# Side-chain requirements at a nanobody interface with a DUF3572 protein

A helical surface that mixes carboxylates with nonpolar side chains poses a chemical problem: a binder must cover the nonpolar groups without leaving the acids stripped of water and short of hydrogen-bond partners. The site examined here, on a DUF3572 domain-containing protein from Rhizobiaceae, was of this kind. All structures and binding effects described below were predicted by computation, and none was measured.

Target sequence: MKNRDIPADAEATAVAVLGWLANEPEMLSRFLALSGVQPTQLRRAVGDPAFLAGMLEFLMQHEPTLMEFCTATDTKPETVVEAYHRYAGPSFDSADF

Starting nanobody: EVQLLESGGGLVQPGGSLRLSCAASGFDSSDYLMSWVRQAPGKGPEWVSAISGRGIFIDYADSVKGRFTISRDNSKNTLYLQMNSLRAEDTAVYYCAKGFLRKHIGYEYRGQGTLVTVSS

The predicted pose of the binder on its target:
């Protein structure tokens, strides 16, 4: 879908996470493996809001990782959570498990 | 080995309350987001709620918001779900899970579940 519905501050946060992960090769590799995205698909994937939501979710799943990003970039954890909500959209009533 | 064990389910009347527990073993859950998922008979799984490792992030499905409260006690490696104002539609097997389950990254583990039945 279009990035037009994403506030600029949420977009800035997602870009910061991408830049940080790009310099964390083991962590990036783990995220891509969990996401089912091959490294050769990455440039296309970063244009997909669902992929960016998964990236933010990846940080939120492991609190020491989230805090490492926040410390390195002088970002508050709440900012990451807010960006996730913008990319993930409203709650849904079911999930695939 | 990683194990999650849910308990606290049972039969309850509409409007009643139950508290579910999830005992984690084989890993330190305090660093991880933990979640509750439920599956009603004949339906697909439904994400219910999630809580981050130290509680900076808590979220609920719209269908349970205001009625359910997720919490955790990291000293006991245990996750809780307080369910109030229960309705027949809440009848399901409830699972706890390690990891976020909303829609973008799958969970790694879940327990066997605990049955909640809400019926007159």
């Amino acid at each position: 879908m279009k990035n037009r519905d994403i506030p600029a501050d949420a977009e800035a946060t997602a870009v910061a996470v991408l830049g940080w992960l790009a310099n964390e090769p083991e962590m990036l590799s783990r995220f891509l493996a969990l996401s089912g995205v091959q490294p050769t698909q990455l440039r296309r994937a970063v244009g997909d809001p669902a992929f960016l939501a998964g990236m933010l979710e990846f940080l939120m799943q492991h609190e020491p990782t989230l805090m490492e990003f926040c410390t390195a970039t002088d970002t508050k954890p709440e900012t990451v959570v807010e960006a996730y909500h913008r990319y993930a959209g409203p709650s849904f009533d079911s999930a695939d498990f | 080995e990683v194990q999650l064990l849910e308990s606290g389910g049972g039969l309850v009347q509409p409007g009643g309350s139950l508290r579910l527990s999830c005992a984690a073993s084989g890993f330190d859950s305090s660093d991880y987001l933990m979640s509750w998922v439920r599956q009603a008979p004949g339906k697909g799984p439904e994400w219910v709620s999630a809580i981050s490792g130290r509680g900076i992030f808590i979220d609920y499905a719209d269908s349970v918001k205001g009625r359910f409260t997720i919490s955790r006690d990291n000293s006991k490696n245990t996750l809780y779900l307080q369910m109030n104002s229960l309705r027949a539609e809440d009848t399901a097997v409830y699972y706890c899970a390690k990891g976020f389950l909303r829609k973008h990254i799958g969970y790694e583990y879940r327990g066997q579940g605990t049955l909640v039945t809400v019926s007159s």

Each round applied one or more substitutions to the incumbent, the best design up to that point, and compared the variant with it. Substitutions were carried forward only when the variant ranked higher. Numbering is sequential along each chain and follows no antibody scheme. Residues belong to the nanobody unless identified as the target's.

## CDR2 and the surrounding loops

In round 1, R54S left the ranking essentially unchanged. In CDR2, R54 had rested against target E63 and hydrogen-bonded to it through the backbone. Serine also hydrogen-bonded to that glutamate, while K103 gained a salt bridge to target D96. The long cationic side chain therefore seemed dispensable, even beside an acid.

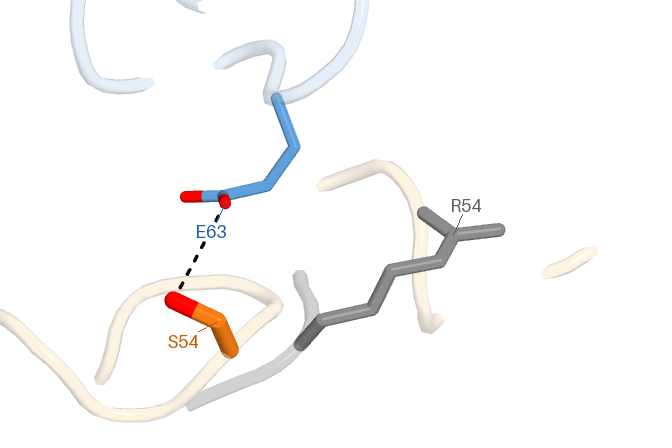
R54S beside target E63, with the old side chain in gray, the new one in orange and the target in blue. Dashes in these pictures mark polar contacts in a single prediction; the discussion ignores those that don't recur across predictions.

Round 2 introduced Y107I, which ranked about level with the incumbent. Neither tyrosine nor isoleucine made a persistent target contact from this CDR3 position, which probably explained the tolerance for losing the ring.

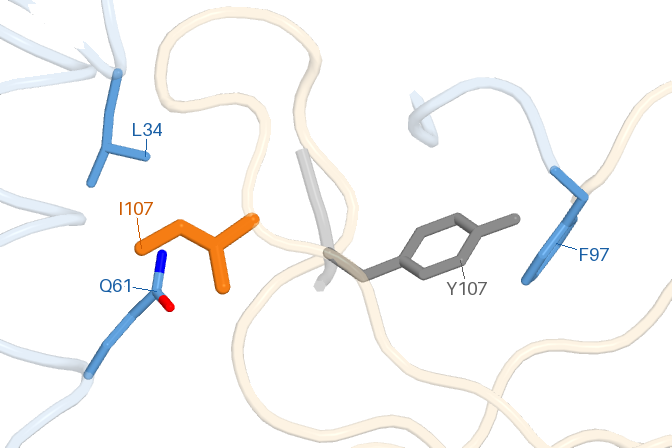
Y107I, shown with target L34, Q61 and F97.

The round 3 combination of G53F, K103R and Y107F ranked far lower. The variant could not be placed reliably on the target. Of the original residues, only G53 had made a steady contact, a backbone hydrogen bond to target E63. A phenyl ring may have crowded that part of CDR2, although its effect was not isolated.

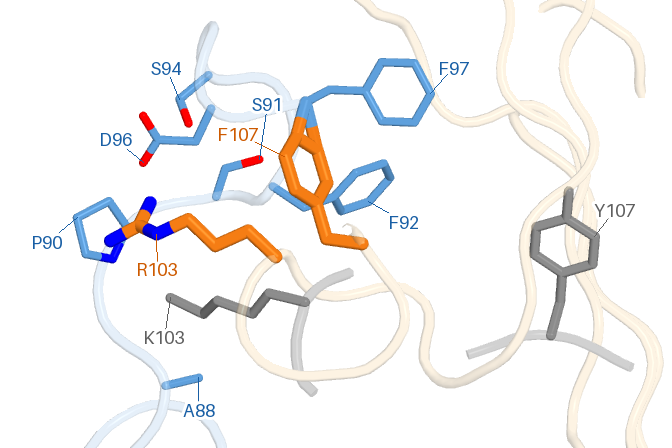
K103R and Y107F, with target residues including S91, F92, D96 and F97.

In round 4, Y32T, G55Y and H104Q were strongly disfavored by the calculation. Y32 in CDR1 had lain against target H62 and H104 against target G54, whereas G55 had no regular partner. Removing both contacting rings while adding bulk to CDR2 was plausibly costly, but no dependable model of the complex emerged to show how.

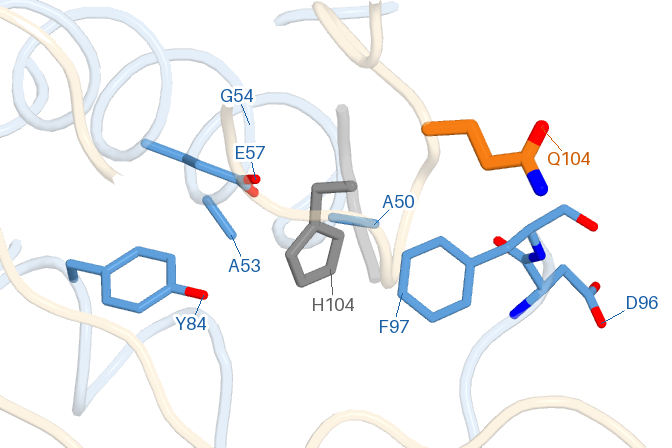
H104Q, with the variant laid onto the earlier design's pose, shown with target A50, A53, G54 and E57.

L101N, in round 5, made no appreciable difference to the rank. The CDR3 leucine had packed against target F97, while asparagine only grazed target E57, A95 and D96. Neighboring F100 gained a backbone hydrogen bond to target Q61, which may have offset the lost nonpolar contact.

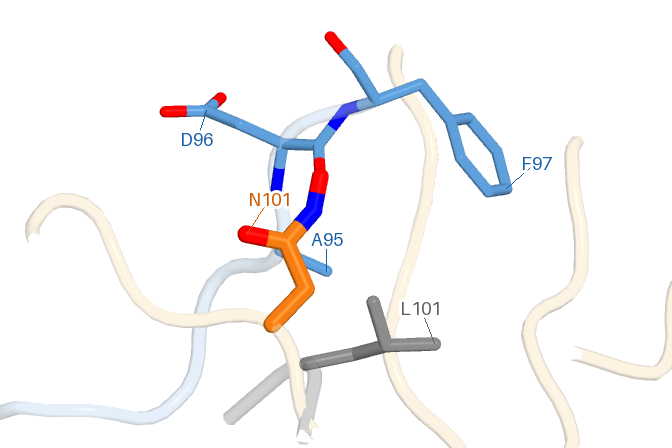
L101N alongside target A95, D96 and F97.

Round 6 paired L33Y with H104Y and ranked lower. L33 had packed against target Q61 and shared a backbone-to-backbone hydrogen bond with it, and H104 had covered target G54. Larger side chains might have hindered these close approaches, but the variant's placement was too uncertain to tell. The starting design remained the incumbent.

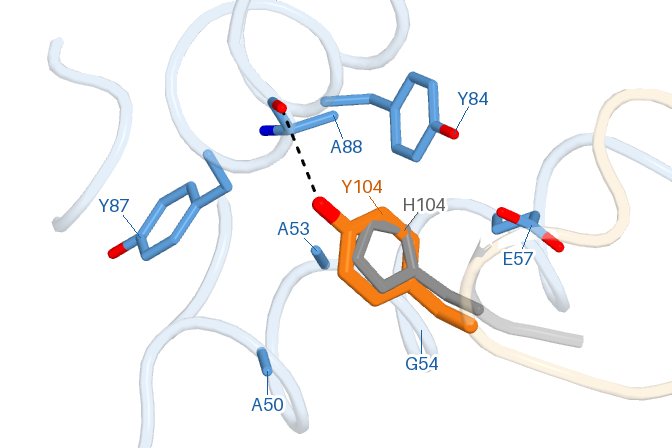
H104Y, with target residues including A50, A53, G54, E57 and Y84.

## The target's M60–P64 segment and the CDR3 contacts

In round 7, Y32W, R54S and F57Y together ranked higher, and all were carried forward. W32 reached target Q61 as well as the H62 that tyrosine had touched. S54 packed against target E63 and hydrogen-bonded to it through both backbone and side chain. Y57 retained the phenylalanine's contacts with target M60, V81 and H85, while framework V37 lost its contact with target F97. Since R54S alone had been neutral, the broader indole or the added phenolic hydroxyl may have contributed, but a joint effect was also possible.

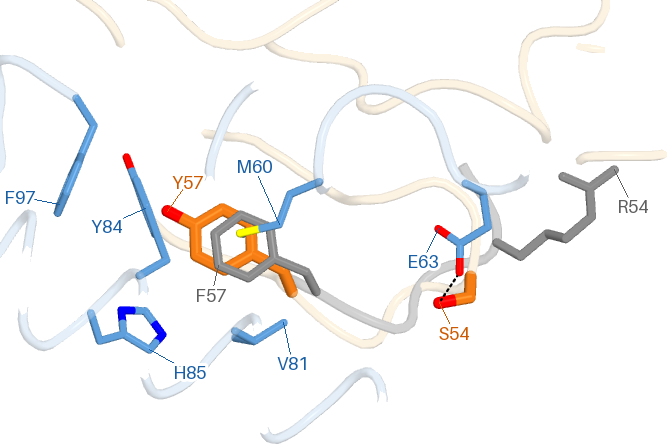
F57Y and R54S, with target M60, E63, V81, Y84 and H85.

Round 8 added S29F and R102K, and the calculation favored the pair, making this variant the incumbent. Position 29 had no steady target contact before or after. R102 had formed a salt bridge with target E57 and a hydrogen bond with target Y84, whereas lysine merely brushed these residues and target F92. F100 gained packing against target M60. That nonpolar contact may have helped, but the contacts did not clearly explain the gain.

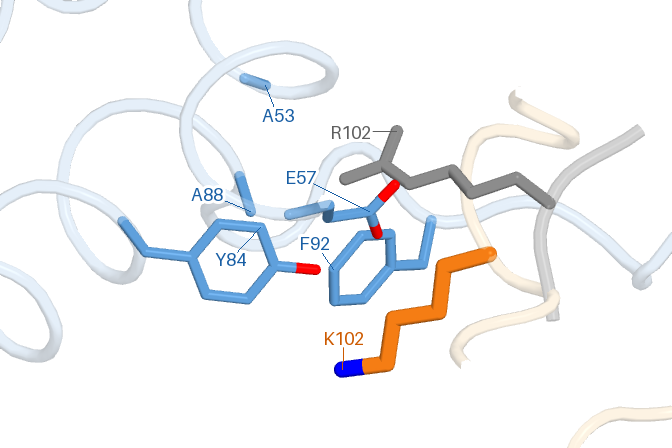
R102K, shown with target A53, E57, Y84, A88 and F92.

With W32H, K103H and G106I, the round 9 variant ranked lower. H32 kept target H62 but lost target Q61. Residue 103 exchanged target E57 and F92 for target A53, Y84 and A88. The backbone-to-backbone hydrogen bond between G106 and target L34 disappeared, as did the packing of I105 against target G54. Both the smaller ring in CDR1 and a stiffer, branched residue in CDR3 could have contributed.

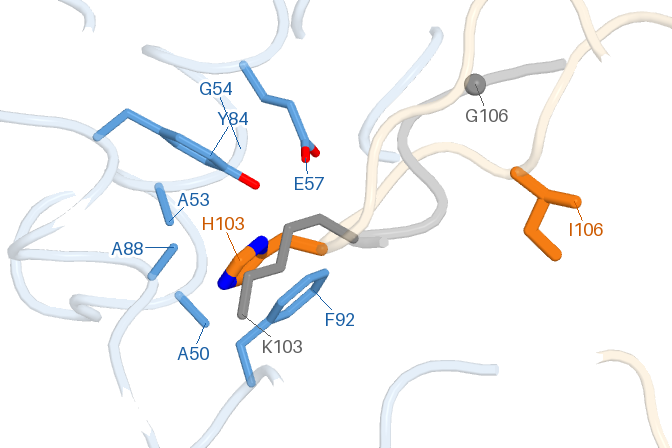
K103H and G106I, with target residues including A53, G54, E57, Y84 and F92.

Round 10 combined D31W, K102W and E108K, and the variant ranked far below the incumbent. D31 had paired its backbone with that of target E63 and rested against target P64. K102 had made only glancing contacts, and E108 no lasting ones. Added bulk or the charge reversal may have been responsible, but the lack of a reliable bound structure left the cause open.

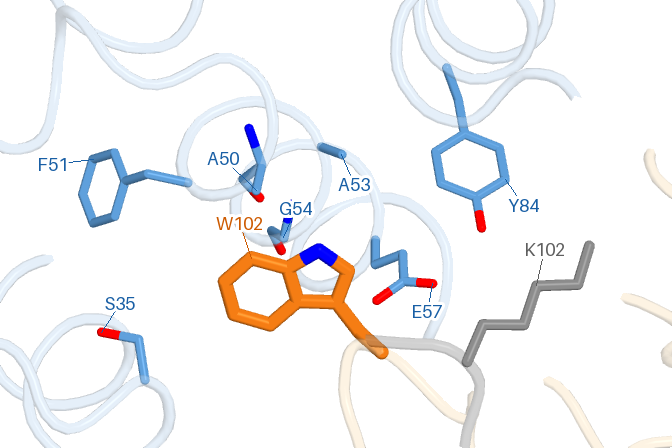
K102W, with the variant superimposed on the earlier design's pose, shown with target A53, G54, E57 and Y84.

The calculation strongly disfavored W32Q with G106F in round 11. Glutamine scarcely reached target Q61 and H62, and F106 lacked the glycine's backbone bond to target L34. The nanobody shifted, separating F100 from target M60 and I105 from target G54. As in round 9, positions 32 and 106 changed together, so their costs could not be separated.

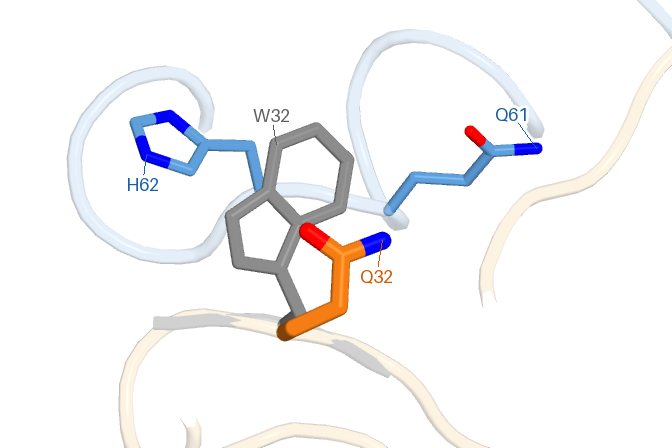
W32Q beside target Q61 and H62.

In round 12, W32N with K102N ranked lower. N102 formed a hydrogen bond to target E57, which lysine had only skimmed, but N32 retained little of the tryptophan's contact with target Q61 and H62. The new polar bond apparently did not compensate for the missing aromatic surface.

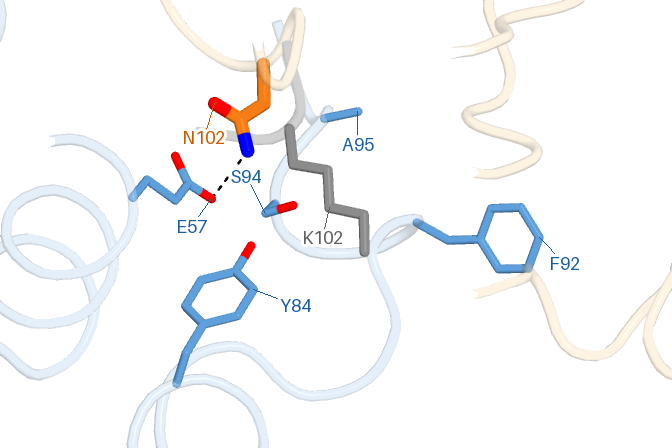
K102N, shown with target E57, Y84, F92, S94 and A95.

Round 13 made the single substitution I105T, which was neither favored nor disfavored. Isoleucine had packed against target G54 and E57, and the smaller threonine touched them only lightly. Elsewhere, W47 gained contact with target F92 and I56 lost contact with target V81. A smaller branched side chain seemed sufficient, although the incumbent kept I105.

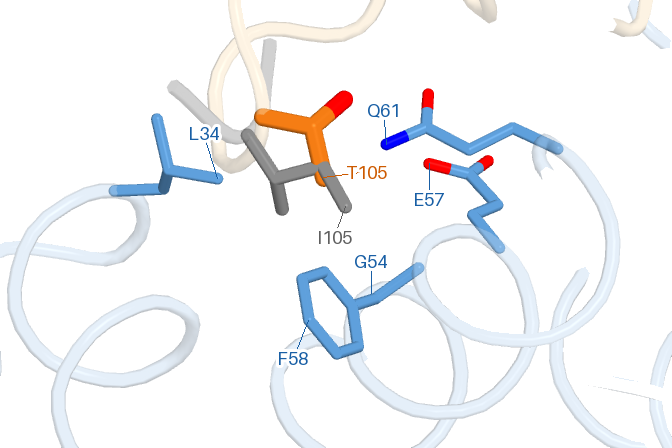
I105T, with target L34, G54, E57, F58 and Q61.

D31M and W32N ranked far lower in round 14. These adjacent CDR1 positions had together engaged the target from Q61 through P64, and the variant had no well-defined binding geometry. W32N had also appeared in the milder decline of round 12, so replacing D31 may have added to the cost, although the variants differed at position 102 as well.

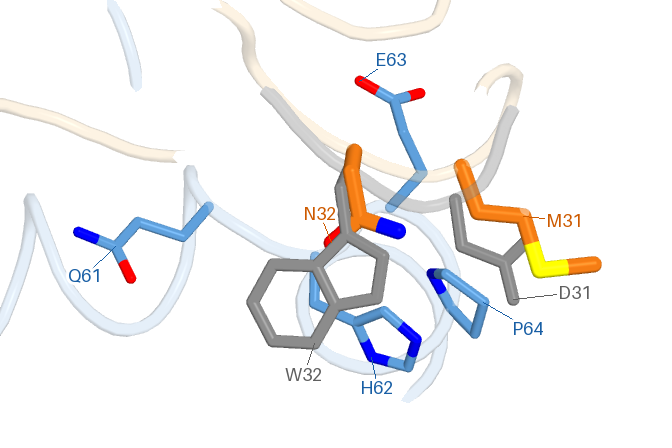
D31M and W32N along target Q61, H62, E63 and P64.

## The surface around target E57, Y84 and F92

In round 15, K102G ranked about the same as the incumbent. Glycine gave up the lysine's marginal contacts with target E57, Y84 and F92. Meanwhile, K103 gained a hydrogen bond to target Y84, and the backbones of H104 and I105 bonded to target E57. The loop seemed able to compensate for the missing side chain, but K102 was retained.

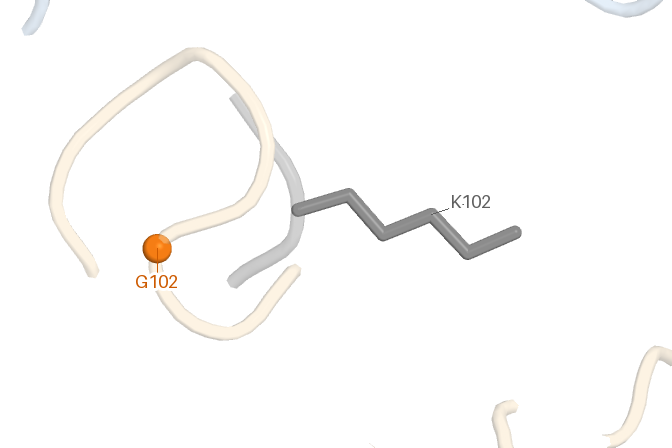
K102G, with the old binder laid onto the new pose.

Round 16 brought together Y57D, G99V and L101R, a set that the calculation heavily disfavored. Y57 had covered target M60, V81, Y84 and H85, G99 had lightly touched target Q61, and L101 had lain against target F97. No trustworthy pose was obtained. A short carboxylate would be expected to suit the largely nonpolar patch under Y57 poorly, though the other substitutions could also have mattered.

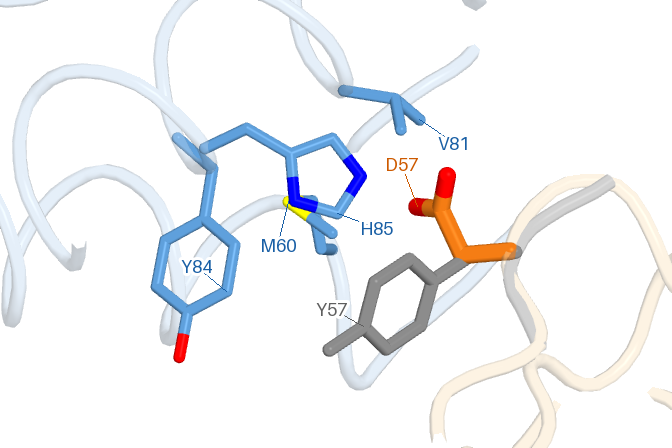
Y57D, with the variant laid onto the earlier design's pose, beside target M60, V81, Y84 and H85.

K103R, tested alone in round 17, ranked higher and became part of the incumbent. Lysine had packed against target E57 and F92, while arginine kept only the latter contact. Its flat guanidinium group may suit an aromatic neighbor better, but the contacts alone did not account for the gain. The result also suggested that K103R had not driven the decline in round 3, albeit in a different background.

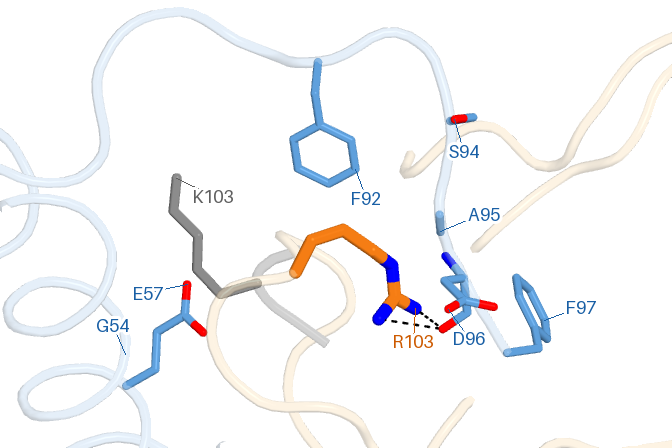
K103R, with target residues including E57, F92, S94 and D96.

In round 18, the pairing of W32H and S54K ranked far lower. Histidine again touched target H62 without reaching target Q61. K54 preserved the packing and backbone bond to target E63 but lost the serine's side-chain hydrogen bond. I56 also parted from target V81, and F100 from target M60 and Y84. The local changes thus appeared to loosen packing elsewhere, despite placing a positive charge beside a glutamate.

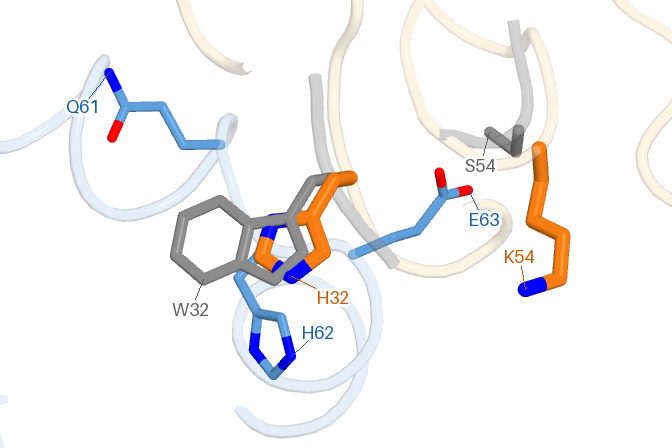
W32H and S54K, with target Q61, H62 and E63.

I105G was disfavored by the calculation in round 19. Contact with target G54 vanished and the nanobody shifted. S52 gained a hydrogen bond to target E63, and L101 met target F31 and L34, but I56 lost target P77 and V81, and F100 lost target E57. Given the earlier tolerance for threonine, position 105 may need some side-chain bulk or backbone restraint to hold the loop in place.

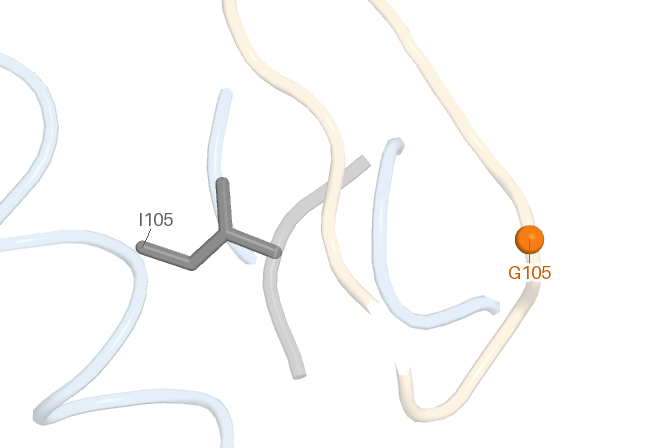
I105G, with the old binder superimposed on the new pose.

## The interface as a whole

The best design was the round 17 variant, carrying S29F, Y32W, R54S, F57Y, R102K and K103R. It ranked far higher than the starting nanobody, and its interface was predicted with confidence.

Final nanobody: EVQLLESGGGLVQPGGSLRLSCAASGFDFSDWLMSWVRQAPGKGPEWVSAISGSGIYIDYADSVKGRFTISRDNSKNTLYLQMNSLRAEDTAVYYCAKGFLKRHIGYEYRGQGTLVTVSS

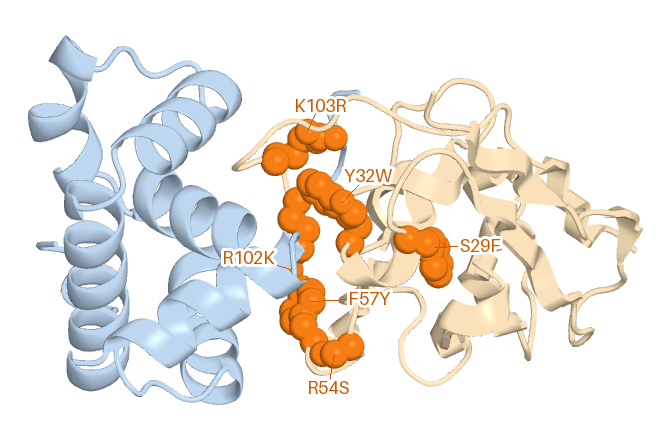
The final complex, with the target in pale blue, the nanobody in pale orange and side chains that differ from the start as orange spheres.

The predictions favored a binder that combined backbone hydrogen bonds with aromatic packing. In CDR1, D31 and L33 paired with the backbone of target E63 and Q61, respectively, while a large ring at position 32 covered target Q61 and H62. In CDR2, small residues, G53 and S54, hydrogen-bonded to target E63. Nonpolar I56 met target P77 and V81, and aromatic Y57 covered target M60, V81, Y84 and H85.

In CDR3, the favored arrangement set the F100 ring against target E57, M60, Q61 and Y84, and an arginine at position 103 against target F92. H104 lay over the small target residues A50, A53 and G54 while hydrogen-bonding to target E57, with a branched residue beside it at position 105. Positions 56 and 100 were never varied, so their roles rested on modelled contacts alone. Positions 101, 102 and 107 each tolerated the one substitution tested there in isolation.

The predictions argued directly against glycine at position 105. With less certainty, because the evidence came from combined substitutions, they also disfavored smaller polar residues at position 32, lysine at 54, an acid at 57, replacement of D31, L33 or H104, and bulky side chains in place of loop glycines such as G53 and G106.